A phenylalanine that follows a proline and a glycine in one loop marks this site, which also takes in a strand edge and neighboring loops. The target was an ASCH domain-containing protein from a marine sediment metagenome, and the binder was a nanobody. All structures and binding outcomes below came from computation, not from experiment.

Target sequence: MALENWVKLPVGKVVCMRFKEYRVTPREITDPFWKTPRTVESLLFLVSHVDGKPVDKTFSVVSEKLALEFKPYLEDGSYRGYEWCLVKDAPGFVAPRIAKRTRI

Starting nanobody: EVQLVESGGGVVQPGGSLRLSCAASGSSISDNDLAWYRQAPGKQRELVALIDEYLVIVSADSVKGRFTISRVNAKDTVYLQMNSLRPEDTALYYCYMAIENPFSLRIYWGQGTLVTVSS

Computed backbone of the complex, before any changes:
């Protein structure tokens, strides 16, 4: 179920998260200069911690390139064994990057 | 219904100043990216300045030091202060808001306000 309470990444701030579940979900993009909304697949994480603090939030990965960086850790559940630190380099529709992956 | 209404455009001499305003209705701006884009005749629409909900700003190189984007969330309004205007700043200026959740991204545009810088 989609939650309105999700993690956004302030530009230039490294945000470290721990994840408890993931799903691949469709995401709709609507821009009035297109006749038909676009649908892209996103990787949706349920987030258990942000910067060491317990939370109940989601985090969405829309970038295919970034999603592929997570992919080796998804099927075997190993992504749960890491803290994932991400940073967004510019505001707007700029994909964040993984700055650090640290074993818990 | 989400609407963005720009105002403040006009005709000004080079070196002059204008302040554009954009009033949002149908949604709060508090959690959303806000921006000004512009489109000159025969050119593609380009980003002028964007301000996120954390007040981090990015601006086009051509306007840095001259244009300042700001927001007042209590008034659901975004502004563009344009100083030291040049003829190449002549364009239709559009307000932009992006409303995002985990399942959708919806982009809203105003109708635009015309800025003409003429000698």
């Amino acid at each position: 179920m989609a939650l309105e309470n999700w993690v956004k990444l302030p530009v230039g701030k490294v945000v470290c998260m721990r994840f408890k579940e993931y799903r691949v979900t469709p995401r709709e993009i609507t821009d009035p200069f297109w006749k038909t909304p676009r649908t892209v697949e996103s990787l949706l994480f349920l987030v258990s911690h942000v910067d060491g603090k317990p939370v109940d939030k989601t985090f969405s990965v829309v970038s295919e390139k970034l999603a592929l960086e997570f992919k080796p850790y998804l099927e075997d559940g190993s992504y749960r064994g890491y803290e994932w630190c991400l940073v967004k380099d510019a505001p707007g529709f700029v994909a964040p990057r993984i700055a650090k992956r640290t074993r818990i | 219904e989400v609407q963005l209404v720009e105002s403040g455009g006009g005709v000004v001499q080079p070196g002059g100043s204008l302040r554009l305003s954009c009033a949002a209705s149908g949604s709060s701006i508090s959690d959303n990216d806000l921006a000004w884009y512009r489109q000159a005749p025969g050119k593609q629409r380009e980003l002028v300045a964007l301000i996120d909900e954390y007040l981090v700003i990015v601006s086009a190189d051509s306007v840095k030091g001259r244009f300042t984007i700001s927001r007042v969330n209590a008034k659901d309004t975004v502004y563009l202060q344009m100083n030291s205007l040049r003829p190449e700043d002549t364009a239709l200026y559009y307000c932009y808001m992006a409303i995002e959740n985990p399942f959708s991204l919806r982009i809203y545009w105003g109708q635009g306000t015309l800025v003409t810088v003429s000698s």

Numbering runs sequentially along each chain and follows no antibody scheme. In the starting model, the binder's CDR3 paired backbone to backbone with target E28 and T30. CDR2 lay against target K8, P10, V11 and P91, while framework residues R45 and W109 rested on target F33.

## Candidate 1: V56A

V56A in CDR2 was predicted to improve binding greatly and became the running best. Valine had touched target V11; alanine kept that contact and also met P91. The smaller side chain probably let CDR2 settle closer to this nonpolar patch.

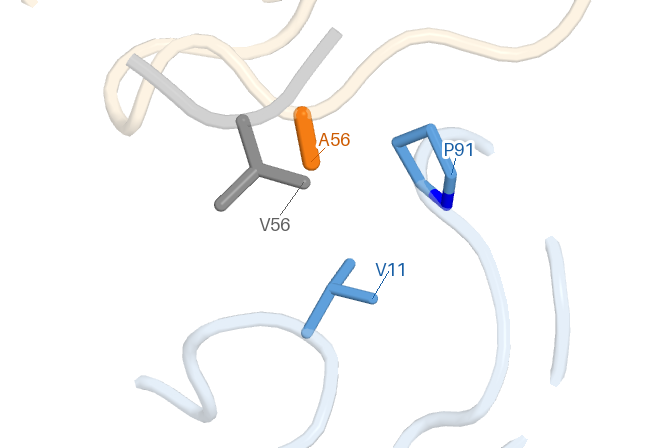
V56A beside target V11 and P91, with the old side chain in gray, the new one in orange and target residues in blue. The close-ups each come from a single predicted structure, whose polar contacts are dashed; the text counts only contacts that most of the models share.

## Candidate 2: D52E, P102G, S104A, I107V

With D52E in CDR2 and P102G, S104A and I107V in CDR3, predicted binding was sharply reduced, and the set was dropped. Binder D52 had lain against target P91, P102 against W6 and I107 against D31, while S104 only grazed R27 and E28. The variant could not be placed reliably, and no single mutation could be blamed.

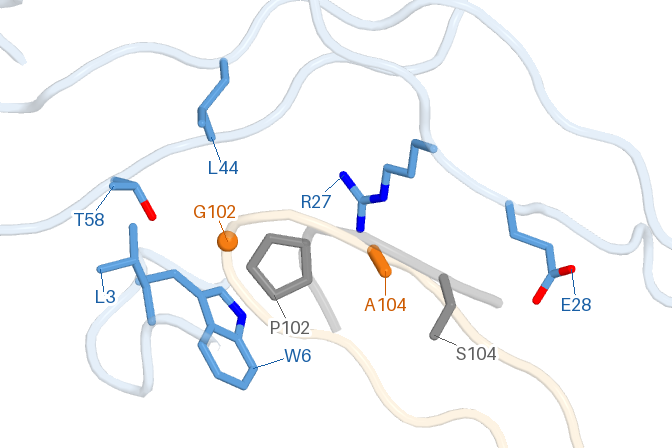
P102G and S104A with target L3, W6, R27, E28, L44 and T58.

## Candidate 3: A56L, L105Q

The pair A56L and L105Q was computed to be highly unfavorable and was discarded. Binder A56 had fitted against target V11 and P91, and L105 against I29 and F93. No dependable complex emerged. Leucine may have crowded the first patch, or polar glutamine may have suited the second poorly.

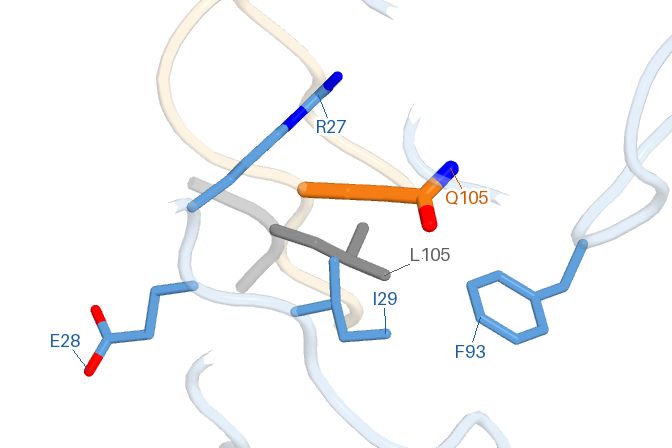
L105Q with target R27, E28, I29 and F93.

## Candidate 4: D52V

D52V alone was predicted to impair binding severely and was not kept. The aspartate had rested on target P91, and without it the binder's position became uncertain. That contact does not explain why a nonpolar replacement fared so badly; aspartate may help shape the CDR2 turn.

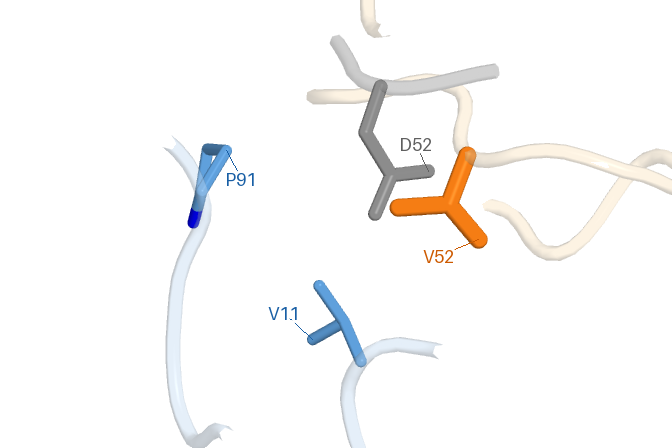
D52V near target V11 and P91.

## Candidate 5: I107D

After I107D, the modelled interface deteriorated badly, leaving the running best in place. Isoleucine had bonded through its backbone to target T30 and leaned on target D31. The variant had no trustworthy docking, plausibly because it set one carboxylate beside another.

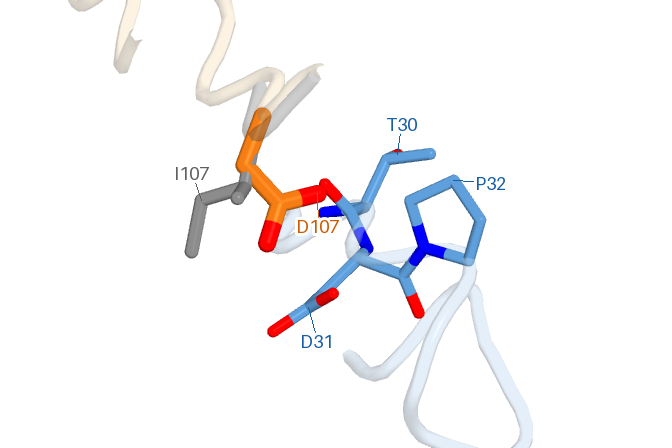
I107D laid onto the earlier design's pose, with target T30, D31 and P32.

## Candidate 6: Y54F, P102D

Y54F with P102D was expected to give a stronger binder, and both were carried forward. Binder F54 kept the tyrosine's contact with target P10 and added K8. Where P102 had touched target W6, aspartate lay against L44 and hydrogen-bonded to T58 and S60, whose hydroxyls suit a carboxylate. Either mutation could have supplied the gain.

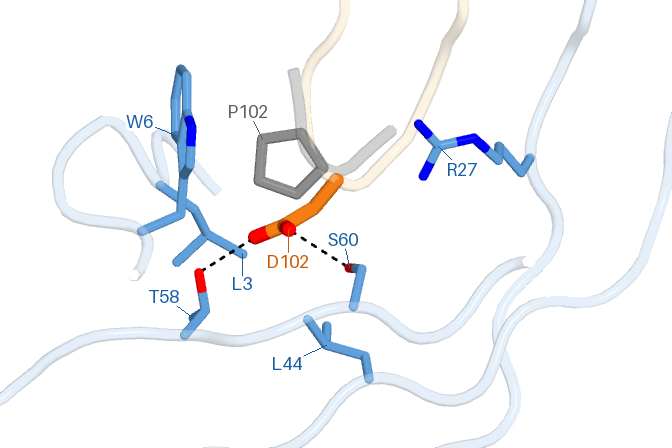
P102D with target L3, W6, R27, L44, T58 and S60.

## Candidate 7: I107N

I107N left predicted binding essentially unchanged and was not adopted. Asparagine preserved the backbone pairing with target T30 and added hydrogen bonds to that residue's backbone and to target D31. Binder Y96 also reached target F93. The new bonds may only have repaid the cost of taking an amide out of water.

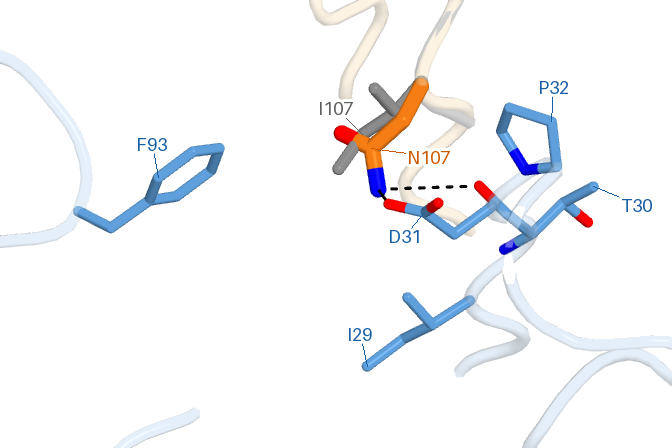
I107N with target I29, T30, D31, P32 and F93.

## Candidate 8: S30R, E100Q, S104Y, I107N

The modelled interface improved with S30R, E100Q, S104Y and I107N, making this the running best. Binder Q100 traded a salt bridge with target R27 for a hydrogen bond, and Y104 lay against E28, which serine had only brushed. N107 again bonded to target D31, while position 30 in CDR1 had no stable contact before or after. Binder Y96 gained target F93, and N101 lost W6. Since I107N alone had been neutral, the benefit presumably involved the other mutations.

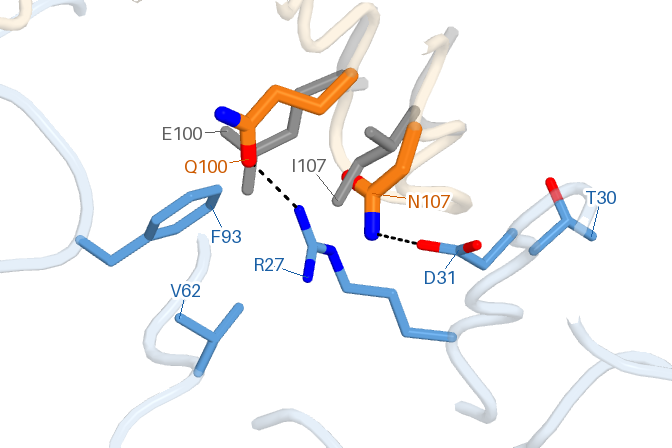
I107N and E100Q with target R27, T30, D31, V62 and F93.

## Candidate 9: D33Y, F103H

D33Y in CDR1 and F103H in CDR3 were predicted to impair binding and were set aside. Binder D33 had scarcely reached target G92, whereas tyrosine hydrogen-bonded to K88 and the G92 backbone and lay against G92 and F93. Histidine kept the backbone pairing with target E28 but lost L44, and binder N101 regained W6. Losing nonpolar contact with L44 may have outweighed the additions.

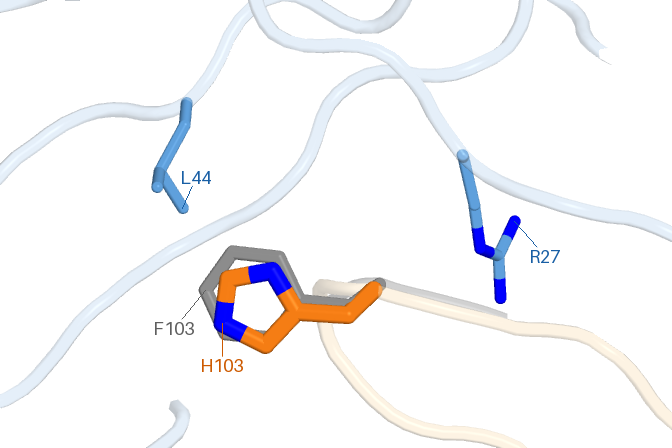
F103H with target R27 and L44.

## Candidate 10: L105F

Predicted binding was reduced by L105F, so leucine stayed. Both side chains met target I29 and F93, and both backbones paired with E28 and T30. The contacts offer no explanation, though a rigid ring may fit this space less well.

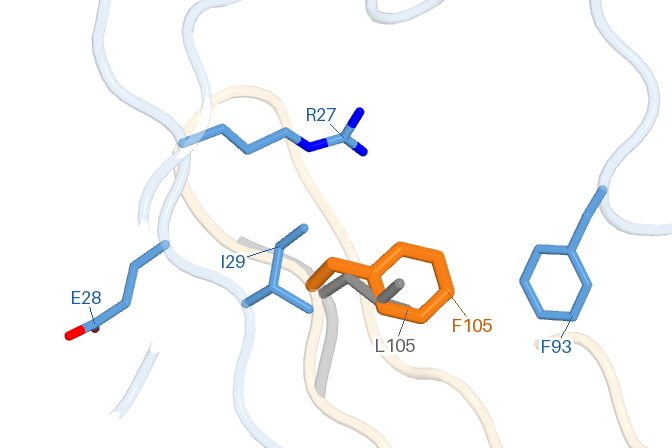
L105F with target R27, E28, I29 and F93.

## Candidate 11: L50T, A56G, I57V, N107R

Combining L50T, A56G, I57V and N107R was computed to be very unfavorable, and none was retained. Binder T50 kept target P91 but lost G92, G56 gave up V11 and P91, and V57 lost a faint touch on P91. R107 formed a salt bridge with target D31 and reached W34, while binder Y96 left F93. The thinner CDR2 packing probably cost more than the salt bridge could offer.

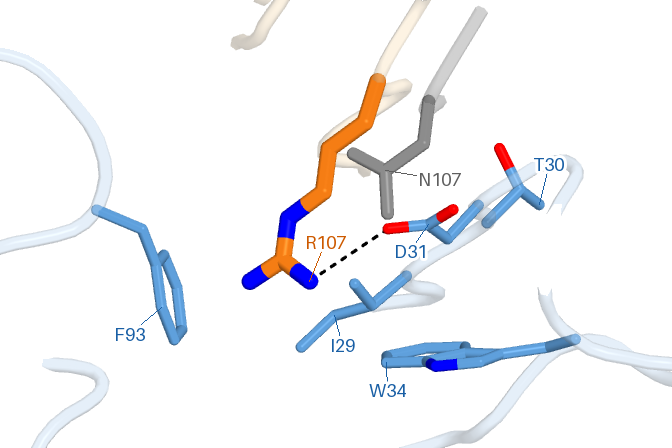
N107R with target I29, T30, D31, W34 and F93.

## Candidate 12: I57Y, V58R, F103H, N107M

The candidate carrying I57Y, V58R, F103H and N107M was expected to be a weaker binder and went no further. Position 57 still only skimmed target P91, while R58 kept valine's contact there and added a hydrogen bond to the proline's backbone. M107 lost the hydrogen bond to target D31. H103 again let go of target L44 as binder N101 regained W6. That repeat casts suspicion on F103H, although it was never tested alone.

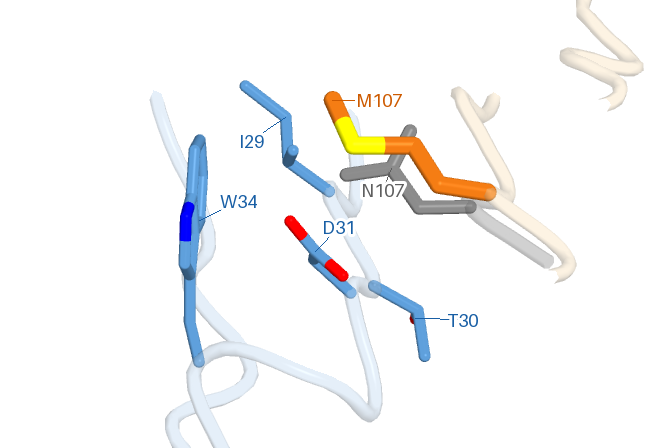
N107M with target I29, T30, D31 and W34.

## Candidate 13: D52N, I57L

With D52N and I57L, the modelled interface deteriorated drastically, and the running best stood. Binder D52 had rested on target P91, with I57 at its fringe; the variant found no convincing placement. Every candidate that replaced D52 had fared this way, suggesting a need for aspartate itself, though I57L may have contributed.

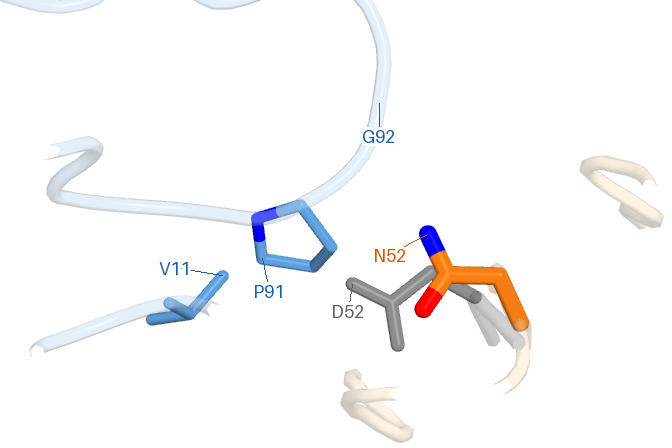
D52N laid onto the earlier design's pose, with target V11, P91 and G92.

## Candidate 14: L50T

On its own, L50T was predicted to impair binding heavily and was rejected. Leucine had covered target P91 and G92, and with threonine the complex could not be modelled with confidence. A shorter, more polar side chain likely covers this loop poorly, which may also account for part of the decline in candidate 11.

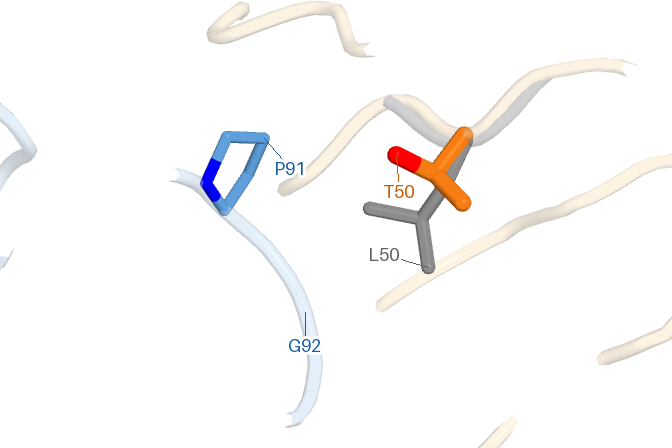
L50T laid onto the earlier design's pose, with target P91 and G92.

## Candidate 15: Y96G

Y96G, at the base of CDR3, greatly reduced predicted binding and was abandoned. The tyrosine had met target F93, and glycine yielded no reliable complex. Removing the ring probably cost both aromatic packing and support for CDR3.

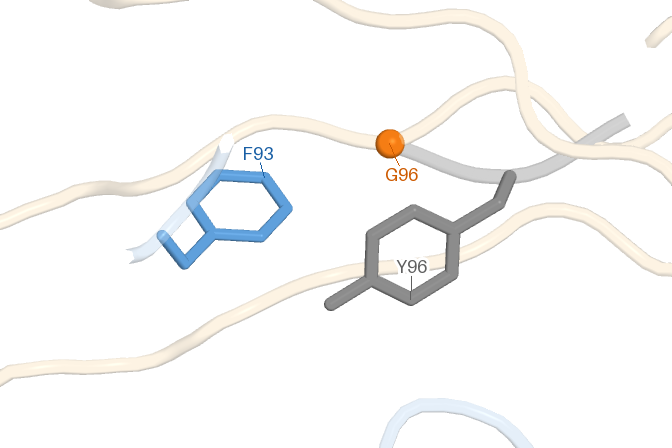
Y96G beside target F93.

## Candidate 16: Y104N

Y104N was expected to make a much weaker binder, so tyrosine remained. Its ring had lain against target E28, whereas asparagine only grazed R27 and E28, as serine once had. A broad side chain seems to cover this strand better than a small polar one.

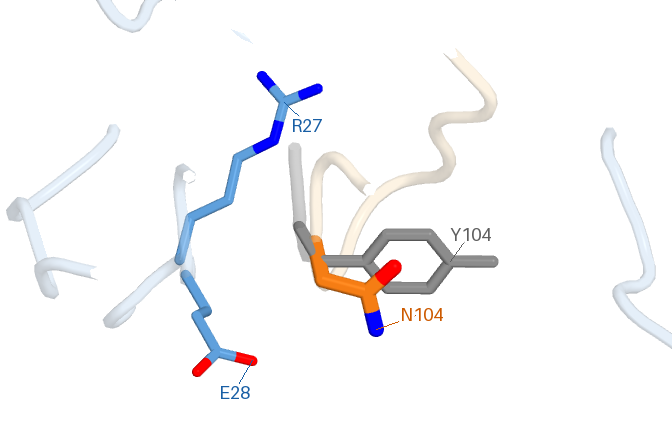
Y104N with target R27 and E28.

## Final design and lessons

Candidate 8 was the best overall, with a confidently modelled interface and predicted binding much improved over the start. It carried S30R, Y54F, V56A, E100Q, P102D, S104Y and I107N.

Final nanobody: EVQLVESGGGVVQPGGSLRLSCAASGSSIRDNDLAWYRQAPGKQRELVALIDEFLAIVSADSVKGRFTISRVNAKDTVYLQMNSLRPEDTALYYCYMAIQNDFYLRNYWGQGTLVTVSS

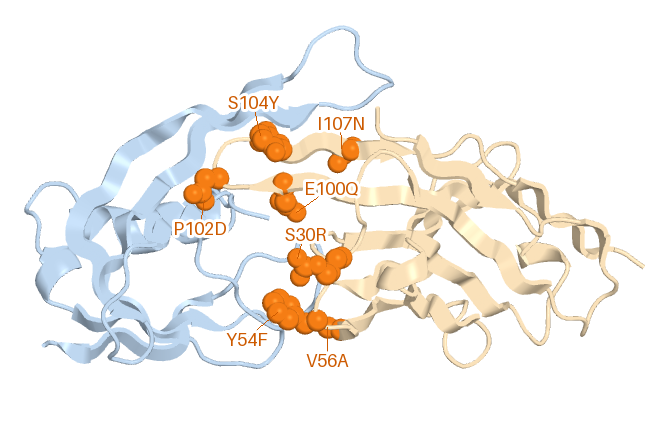
The whole final complex, with the target in pale blue, the binder in pale orange and side chains that differ from the start as orange spheres.

The predictions favor a CDR3 whose backbone pairs with target E28 and T30 through binder positions 103, 105 and 107. Along it, they favor leucine at 105 against target I29 and F93, tyrosine at 104 over E28, and tyrosine at 96 beside F93. Aspartate at 102 near target T58 and S60, and phenylalanine at 103 on L44, have support only from combined mutations. Position 107 accepted isoleucine or asparagine, but aspartate beside target D31 should be avoided.

Around target P91, the predictions favor leucine at binder position 50, aspartate at 52 and a small alanine at 56. The salt bridge from binder E53 to target K8 and the framework contacts on F33 persisted but were never tested. The computed outcomes argue against replacing D52, shrinking L50, Y96 or Y104, putting a ring at 105, or giving up close nonpolar packing to gain polar contacts.